The binder covered a long, mostly helical face of a WXG100 family type VII secretion target from Actinomycetes. This surface combined aromatic and aliphatic side chains with charged ones and included a short tryptophan-bearing loop. All structures and binding outcomes described here were computed predictions, not measurements.

Target sequence: MAGVGAELSTLQELHTTFVNKASDAESIKSEVDSALDNSVWTGANADKFRDAWEEYKQNLNNLRDALDDAANDVKINHNNIAEATGEGDRI

Starting binder, 89 residues: SSDDEELKKVAEFLTKKITDLFSPFNLDELFDYASDEDLEELEEEFKAFLEMLRKLVESGGISSSFVVIFSEGFEAMIQLRRLFKDLES

Predicted structure:
Amino acid sequence: MAGVGAELSTLQELHTTFVNKASDAESIKSEVDSALDNSVWTGANADKFRDAWEEYKQNLNNLRDALDDAANDVKINHNNIAEATGEGDRI
Amino acid sequence: SSDDEELKKVAEFLTKKITDLFSPFNLDELFDYASDEDLEELEEEFKAFLEMLRKLVESGGISSSFVVIFSEGFEAMIQLRRLFKDLES
Repeated sequence: MAGVGAELSTLQELHTTFVNKASDAESIKSEVDSALDNSVWTGANADKFRDAWEEYKQNLNNLRDALDDAANDVKINHNNIAEATGEGDRI
Repeated sequence: SSDDEELKKVAEFLTKKITDLFSPFNLDELFDYASDEDLEELEEEFKAFLEMLRKLVESGGISSSFVVIFSEGFEAMIQLRRLFKDLES
């Protein structure tokens, strides 16, 4: 039915988004570290930024792990609905 | 110029990348990290996305712990943006 097909498509998009955002969270850490390493940036504001950035990297670690877990949960939910309804492929 | 100019470059780069983590499915939208108008828009979009996530929790589609962690990550990003604005002043 159109309602089930739309629900499965939304879950598939959300799964893809969570997988991509988890990868982005990891890539942001390396990209910002590289930008800081390539910078000739010093001073009191640079020190404050580096301190805040070190703290925020822990938030990005937590976010990456949570996005991976949510992606897996969405995948399971999508595939259970597809199995129960006979609609759509498995992801 | 070595301090303030480089801080602005890295802060803008970081803020753009992190803000996209919390955008709704429309991933093409860019937010100016220094703009109060863009921050208000981002907060409104995040609240709408969060409501969708809460409906998924109610249906058993994702864990409520994800919603908590995602919200905490958003709040941390907001605090980071405000810190960078304060450093510019």

Initially, the binder's first helix lay along target residues K21 to W53, while its fourth helix covered Y56 to A70. Each round tested mutations against the parent sequence, the best design up to that point. Below, numbered positions belong to the binder, and residues written like W41 belong to the target unless marked otherwise.

## Round 1

Mutating F to I at position 13 and G to H at position 61 gave a predicted loss. The first-helix phenylalanine had rested against E31 and V32, which the smaller isoleucine only grazed. The loop histidine reached L11 and formed a backbone hydrogen bond with N77, but the parent sequence was retained.

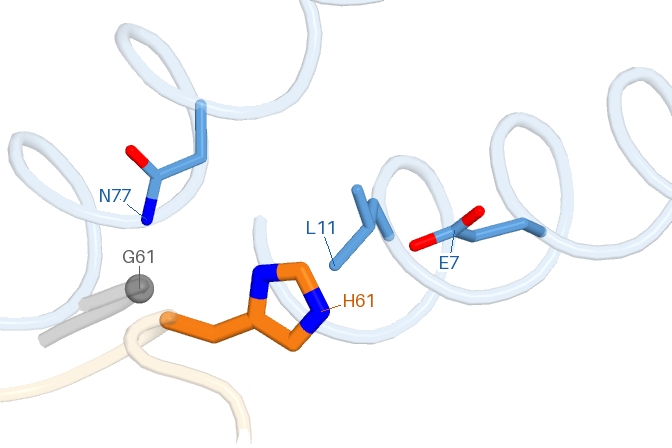
G to H at position 61 near target L11 and N77, with the old side chain gray, the new one orange and target residues blue. In every panel, a dashed line is a polar contact in that particular model; the description keeps to bonds found in a majority of the models.

## Round 2

E to Q at position 6 and E to I at position 72 produced a predicted gain and became part of the parent sequence. Position 6 gave up a hydrogen bond to S39 but stayed against W41. In the fourth helix, isoleucine packed against N62 and L63, where glutamate had made no stable contact. The binder also shifted, letting its D3 hydrogen-bond to the backbone of A44 and N45. Either new set of contacts could have contributed.

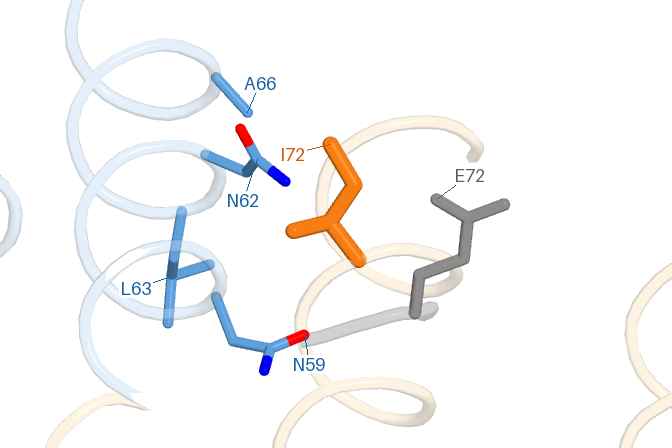
E to I at position 72 beside target N62 and L63.

## Round 3

With D to N at position 3 and Q to E at position 79, the prediction was a loss. Asparagine kept the hydrogen bond to W41 but lost those to the backbone from A44 to A46. A carboxylate suits backbone NH groups at the start of a helix, which may explain the difference. Position 79 kept its contacts with Y56 and N59.

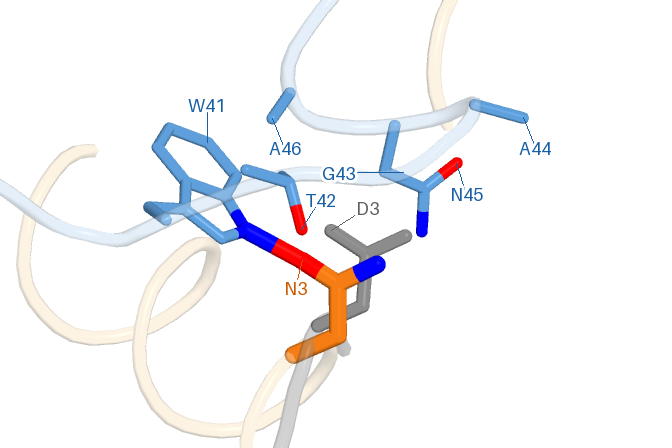
D to N at position 3 with target W41 through A46.

## Round 4

F to I at both positions 22 and 25 led to a predicted loss. Position 22, in the first helix, nearly lost touch with L63, and position 25, in the following loop, left T17 and F18. Isoleucine probably lacked the reach of the aromatic rings.

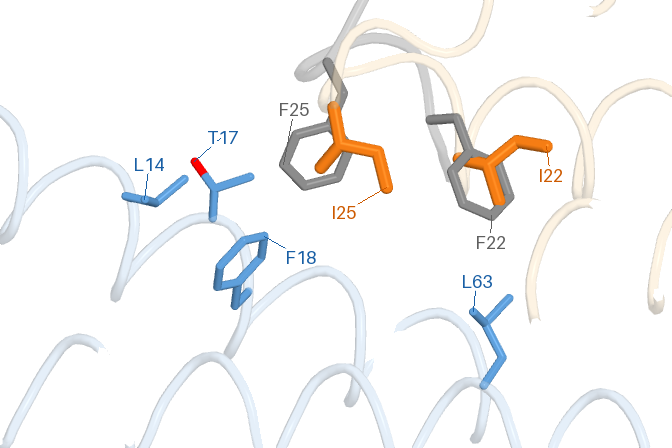
F to I at positions 22 and 25 near target T17, F18 and L63.

## Round 5

Changing D to N at position 4 and L to W at position 83 caused a large predicted loss. Position 4 still hydrogen-bonded to N45, and position 83, late in the fourth helix, still met F49, A52 and Y56. Tryptophan may have been too bulky, but the contacts offered no clear explanation.

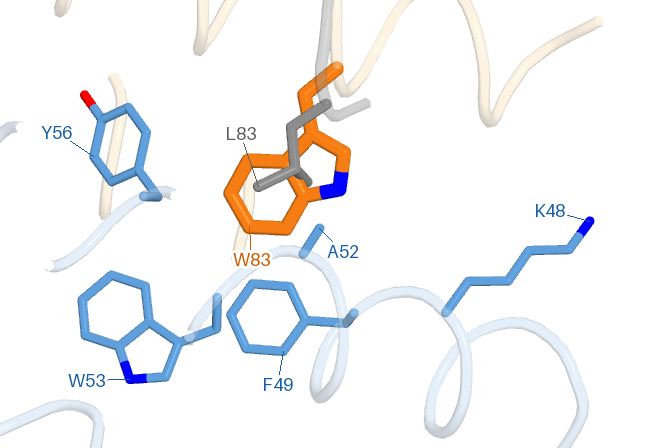
L to W at position 83 against target F49, A52 and Y56.

## Round 6

D to A at both positions 3 and 4 brought a large predicted loss, and the complex could not be modelled reliably. The aspartates had hydrogen-bonded to W41, N45 and the nearby backbone. Alanine's methyl group cannot do so, which plausibly freed this end of the first helix.

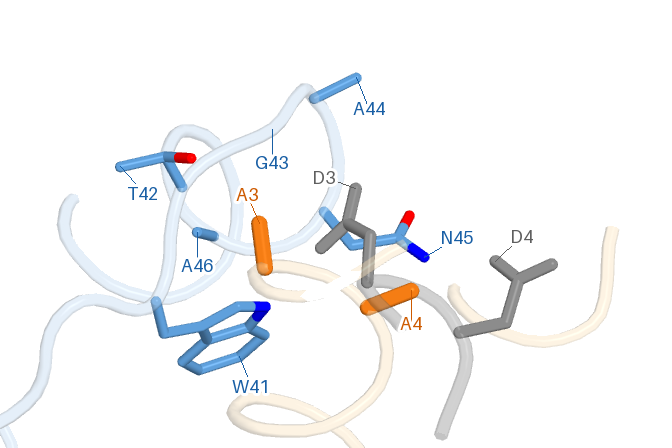
D to A at positions 3 and 4, overlaid on the earlier pose near target W41 through A46.

## Round 7

A variant with V to E at position 10 and I to M at position 72 showed a large predicted loss. Methionine preserved the packing with N62 and L63 and added A66. Glutamate occupied valine's place against W41 and F49, and putting a charge among these aromatic rings was the likelier cost.

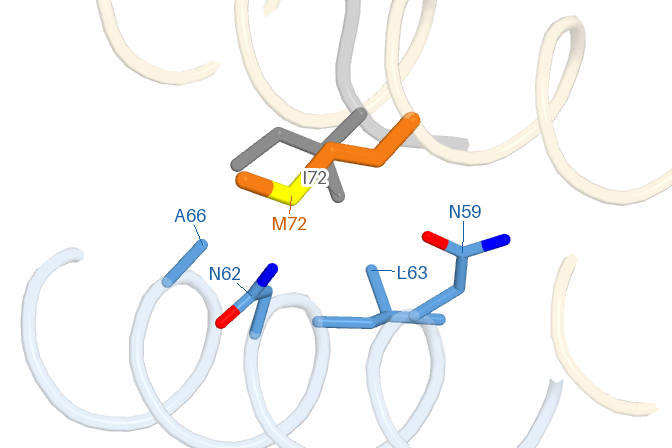
I to M at position 72 beside target N62, L63 and A66.

## Round 8

This round combined L to Y at position 14, K to L at position 17, F to Q at position 66 and L to Y at position 83. The predicted loss was large, leaving the binder's placement uncertain. Both replaced leucines had packed against F49, the lysine had paired with E31, and the phenylalanine had contacted F18. The tyrosines may have crowded the interface, although no single cause was isolated.

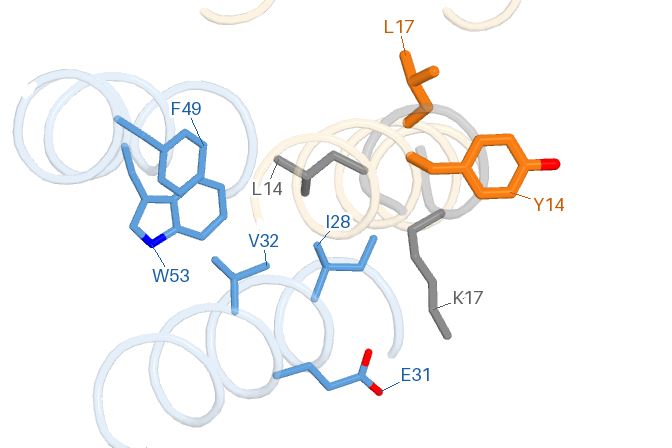
L to Y at position 14 and K to L at position 17, overlaid on the earlier pose near target E31, F49 and W53.

## Round 9

L to A at position 7 with A to L at position 76 yielded a predicted gain, and both were carried forward. Position 7 relinquished W41 but stayed against N45. In the fourth helix, position 76 kept its backbone hydrogen bond with Y56, while the longer side chain packed against Y56, N59, L60 and L63. Filling this largely hydrophobic patch was a plausible source of the gain.

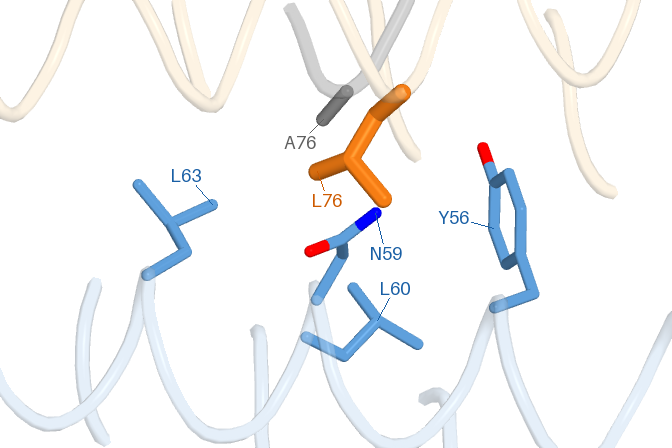
A to L at position 76 among target Y56, N59, L60 and L63.

## Round 10

After L to M at position 21 and I to Q at position 72, the prediction showed a large loss. Methionine, in the first helix, exchanged contacts with K21 and D24 for one with L63. Glutamine lost N62 and set a polar amide against L63, probably a poorer partner than isoleucine.

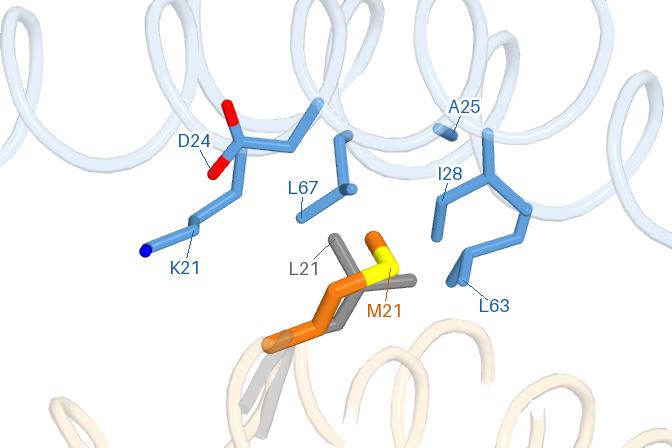
L to M at position 21 near target K21, D24, I28 and L63.

## Round 11

D to E at position 20 and Q to L at position 79 resulted in a predicted loss. Either acid at position 20 only brushed K21. Leucine packed against E55 and Y56 but could not reproduce glutamine's hydrogen bonds to E55 and N59, a possible cost in this sequence.

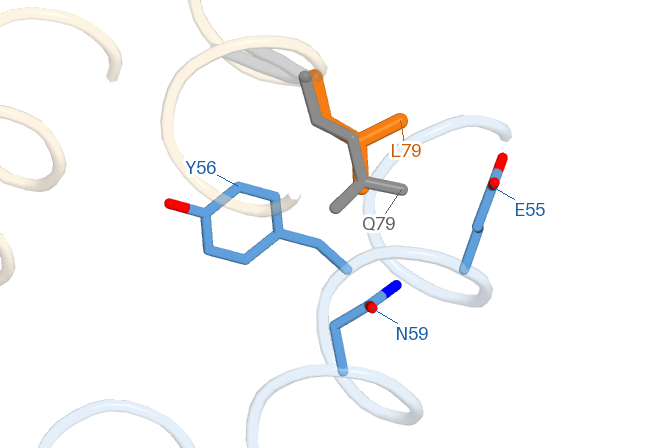
Q to L at position 79 beside target E55, Y56 and N59.

## Round 12

The mutations were A to I at position 7, L to F at position 14, I to M at position 18 and L to F at position 87, and they gave a predicted loss. Position 7 stayed on N45, position 14 added V32 and Y56, position 18 added I28, and position 87 traded K48 for F49. However, the binder's D3 lost its backbone hydrogen bonds with A44 and N45, suggesting that the extra bulk displaced it.

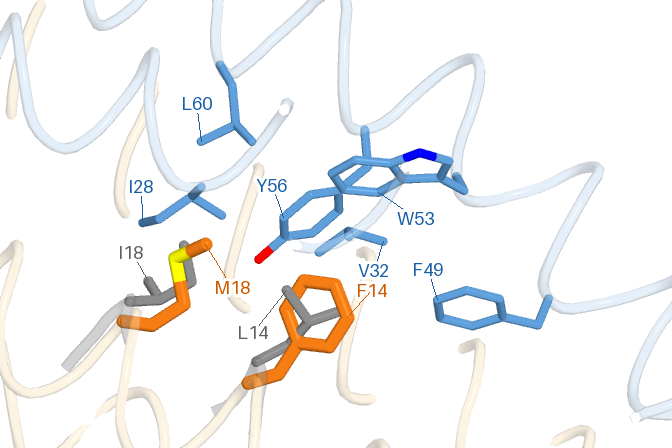
L to F at position 14 and I to M at position 18 near target I28, V32, W53 and Y56.

## Round 13

Together, F to M at position 13, E to Y at position 75, L to N at position 83 and S to Y at position 89 registered a predicted loss. Methionine left E31 and hardly reached V32, and asparagine lost F49. Tyrosine 75 of the binder gained packing with N59, while the terminal position remained unengaged. Thinner hydrophobic coverage at positions 13 and 83 may have been responsible.

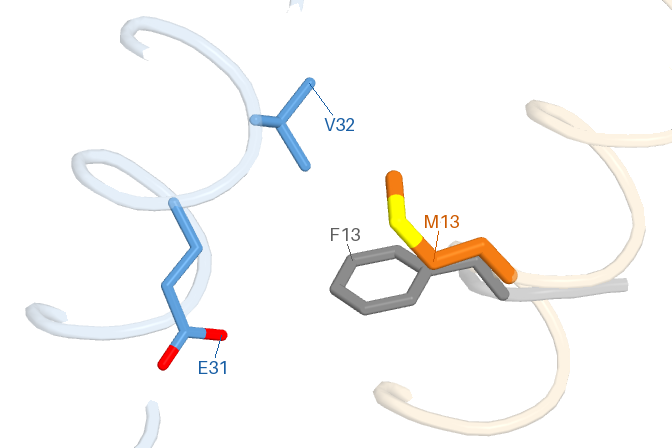
F to M at position 13 near target E31 and V32.

## Round 14

D to R at position 3, F to Y at position 22, L to Q at position 80 and L to A at position 87 ended in a predicted loss. Arginine lay against W41 without any of aspartate's hydrogen bonds, and alanine, in the binder's tail, let go of N45 and K48. Both changes probably loosened this end of the interface. Position 22 kept L63, and position 80 replaced packing against Y56 with a hydrogen bond.

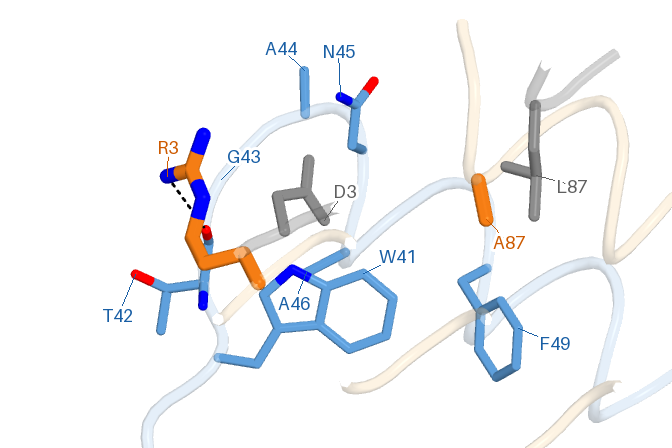
D to R at position 3 and L to A at position 87 near target W41, N45 and F49.

## Round 15

For D to L at position 3 and L to P at position 87, the predicted loss was large. Leucine touched only W41 and had no polar group to offer the target backbone. Proline made no lasting contact, so the same two attachments were weakened as in round 14.

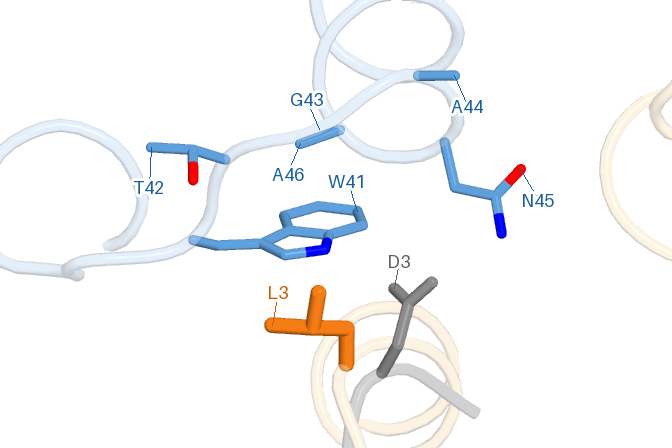
D to L at position 3 with target W41 through A46.

## Round 16

K to G at position 17 and D to E at position 36 left predicted binding essentially unchanged, and the parent sequence stood. Glycine removed the salt bridge to E31 and most of the contact with I28, while loop position 36 remained off the interface. The salt bridge therefore appeared dispensable here.

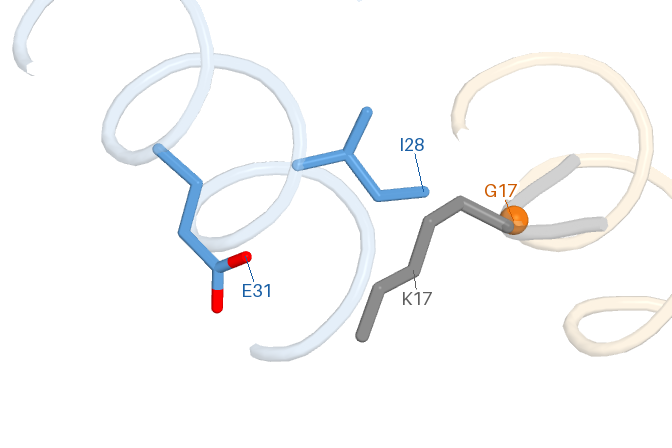
K to G at position 17 near target I28 and E31.

## Round 17

D to K at position 4, D to T at position 38, S to K at position 65 and Q to L at position 79 delivered a predicted gain, making this the new parent sequence. Position 65, early in the fourth helix, had touched only A70, whereas lysine also formed salt bridges with D69 and D73. Position 4 lost its hydrogen bond to N45, loop position 38 made no stable contact, and position 79 again exchanged hydrogen bonds for packing. Since that leucine had accompanied a loss in round 11, the new charge pairing was the likeliest explanation.

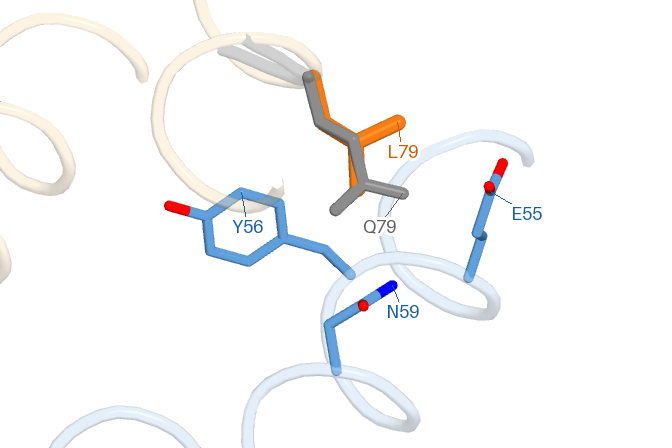
Q to L at position 79 with target E55, Y56 and N59.

## Round 18

Combining D to I at position 3, L to E at position 14, K to F at position 17 and L to Y at position 79 gave a large predicted loss, with no dependable binding arrangement. Isoleucine could not supply aspartate's hydrogen bonds, and glutamate put a charge where leucine had met F49, W53 and Y56. Either could have outweighed the changes facing E31 and E55.

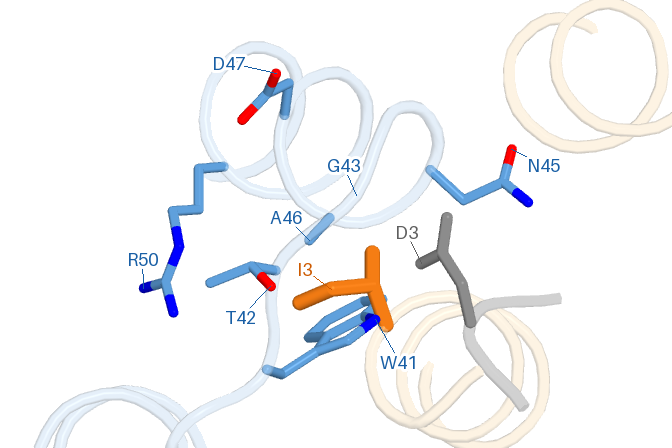
D to I at position 3, overlaid on the earlier pose near target W41, N45 and A46.

## Round 19

A variant carrying F to M at position 66 and V to K at position 68 returned a predicted loss. In the fourth helix, methionine still contacted F18, and lysine packed against A66, which valine had only skimmed. Aromatic pairing with F18 may have been preferable, but the contacts did not settle the cause.

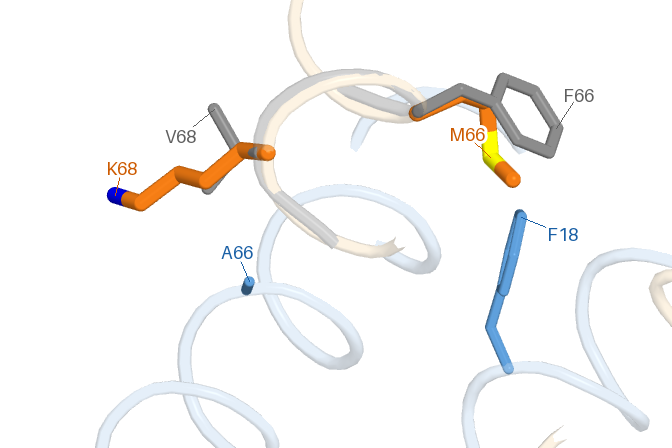
F to M at position 66 and V to K at position 68 near target F18 and A66.

## Design and target preferences

The best design came from round 17 and retained the mutations of rounds 2 and 9. It showed a large predicted gain over the start, with a confidently modelled interface.

Final binder: SSDKEQAKKVAEFLTKKITDLFSPFNLDELFDYASDETLEELEEEFKAFLEMLRKLVESGGISSKFVVIFSIGFELMILLRRLFKDLES

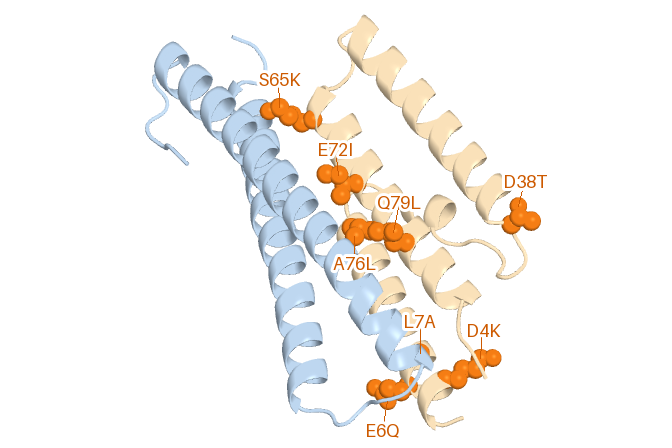
The final complex, with the target pale blue, the binder pale orange and side chains that differ from the start as orange spheres.

Because mutations were always tested in combination, preferences at individual positions remained inferences. The predictions favored aspartate at position 3, hydrogen-bonded to W41 and the backbone from A44 to A46, and every variant replacing it fared worse. They also favored medium-sized aliphatic side chains at positions 10, 14 and 83 around F49, at position 21 against A25, and at positions 72 and 76 along Y56 to L63. Phenylalanine was preferred at positions 13, 22, 25 and 66, leucine at position 87 beside N45, and lysine at position 65 opposite D69 and D73.

The salt bridge from position 17 and the hydrogen bond from position 4 appeared expendable. The predictions argued against charged or polar side chains at positions 10, 14, 72 and 83, and against large aromatic rings at positions 14 and 83.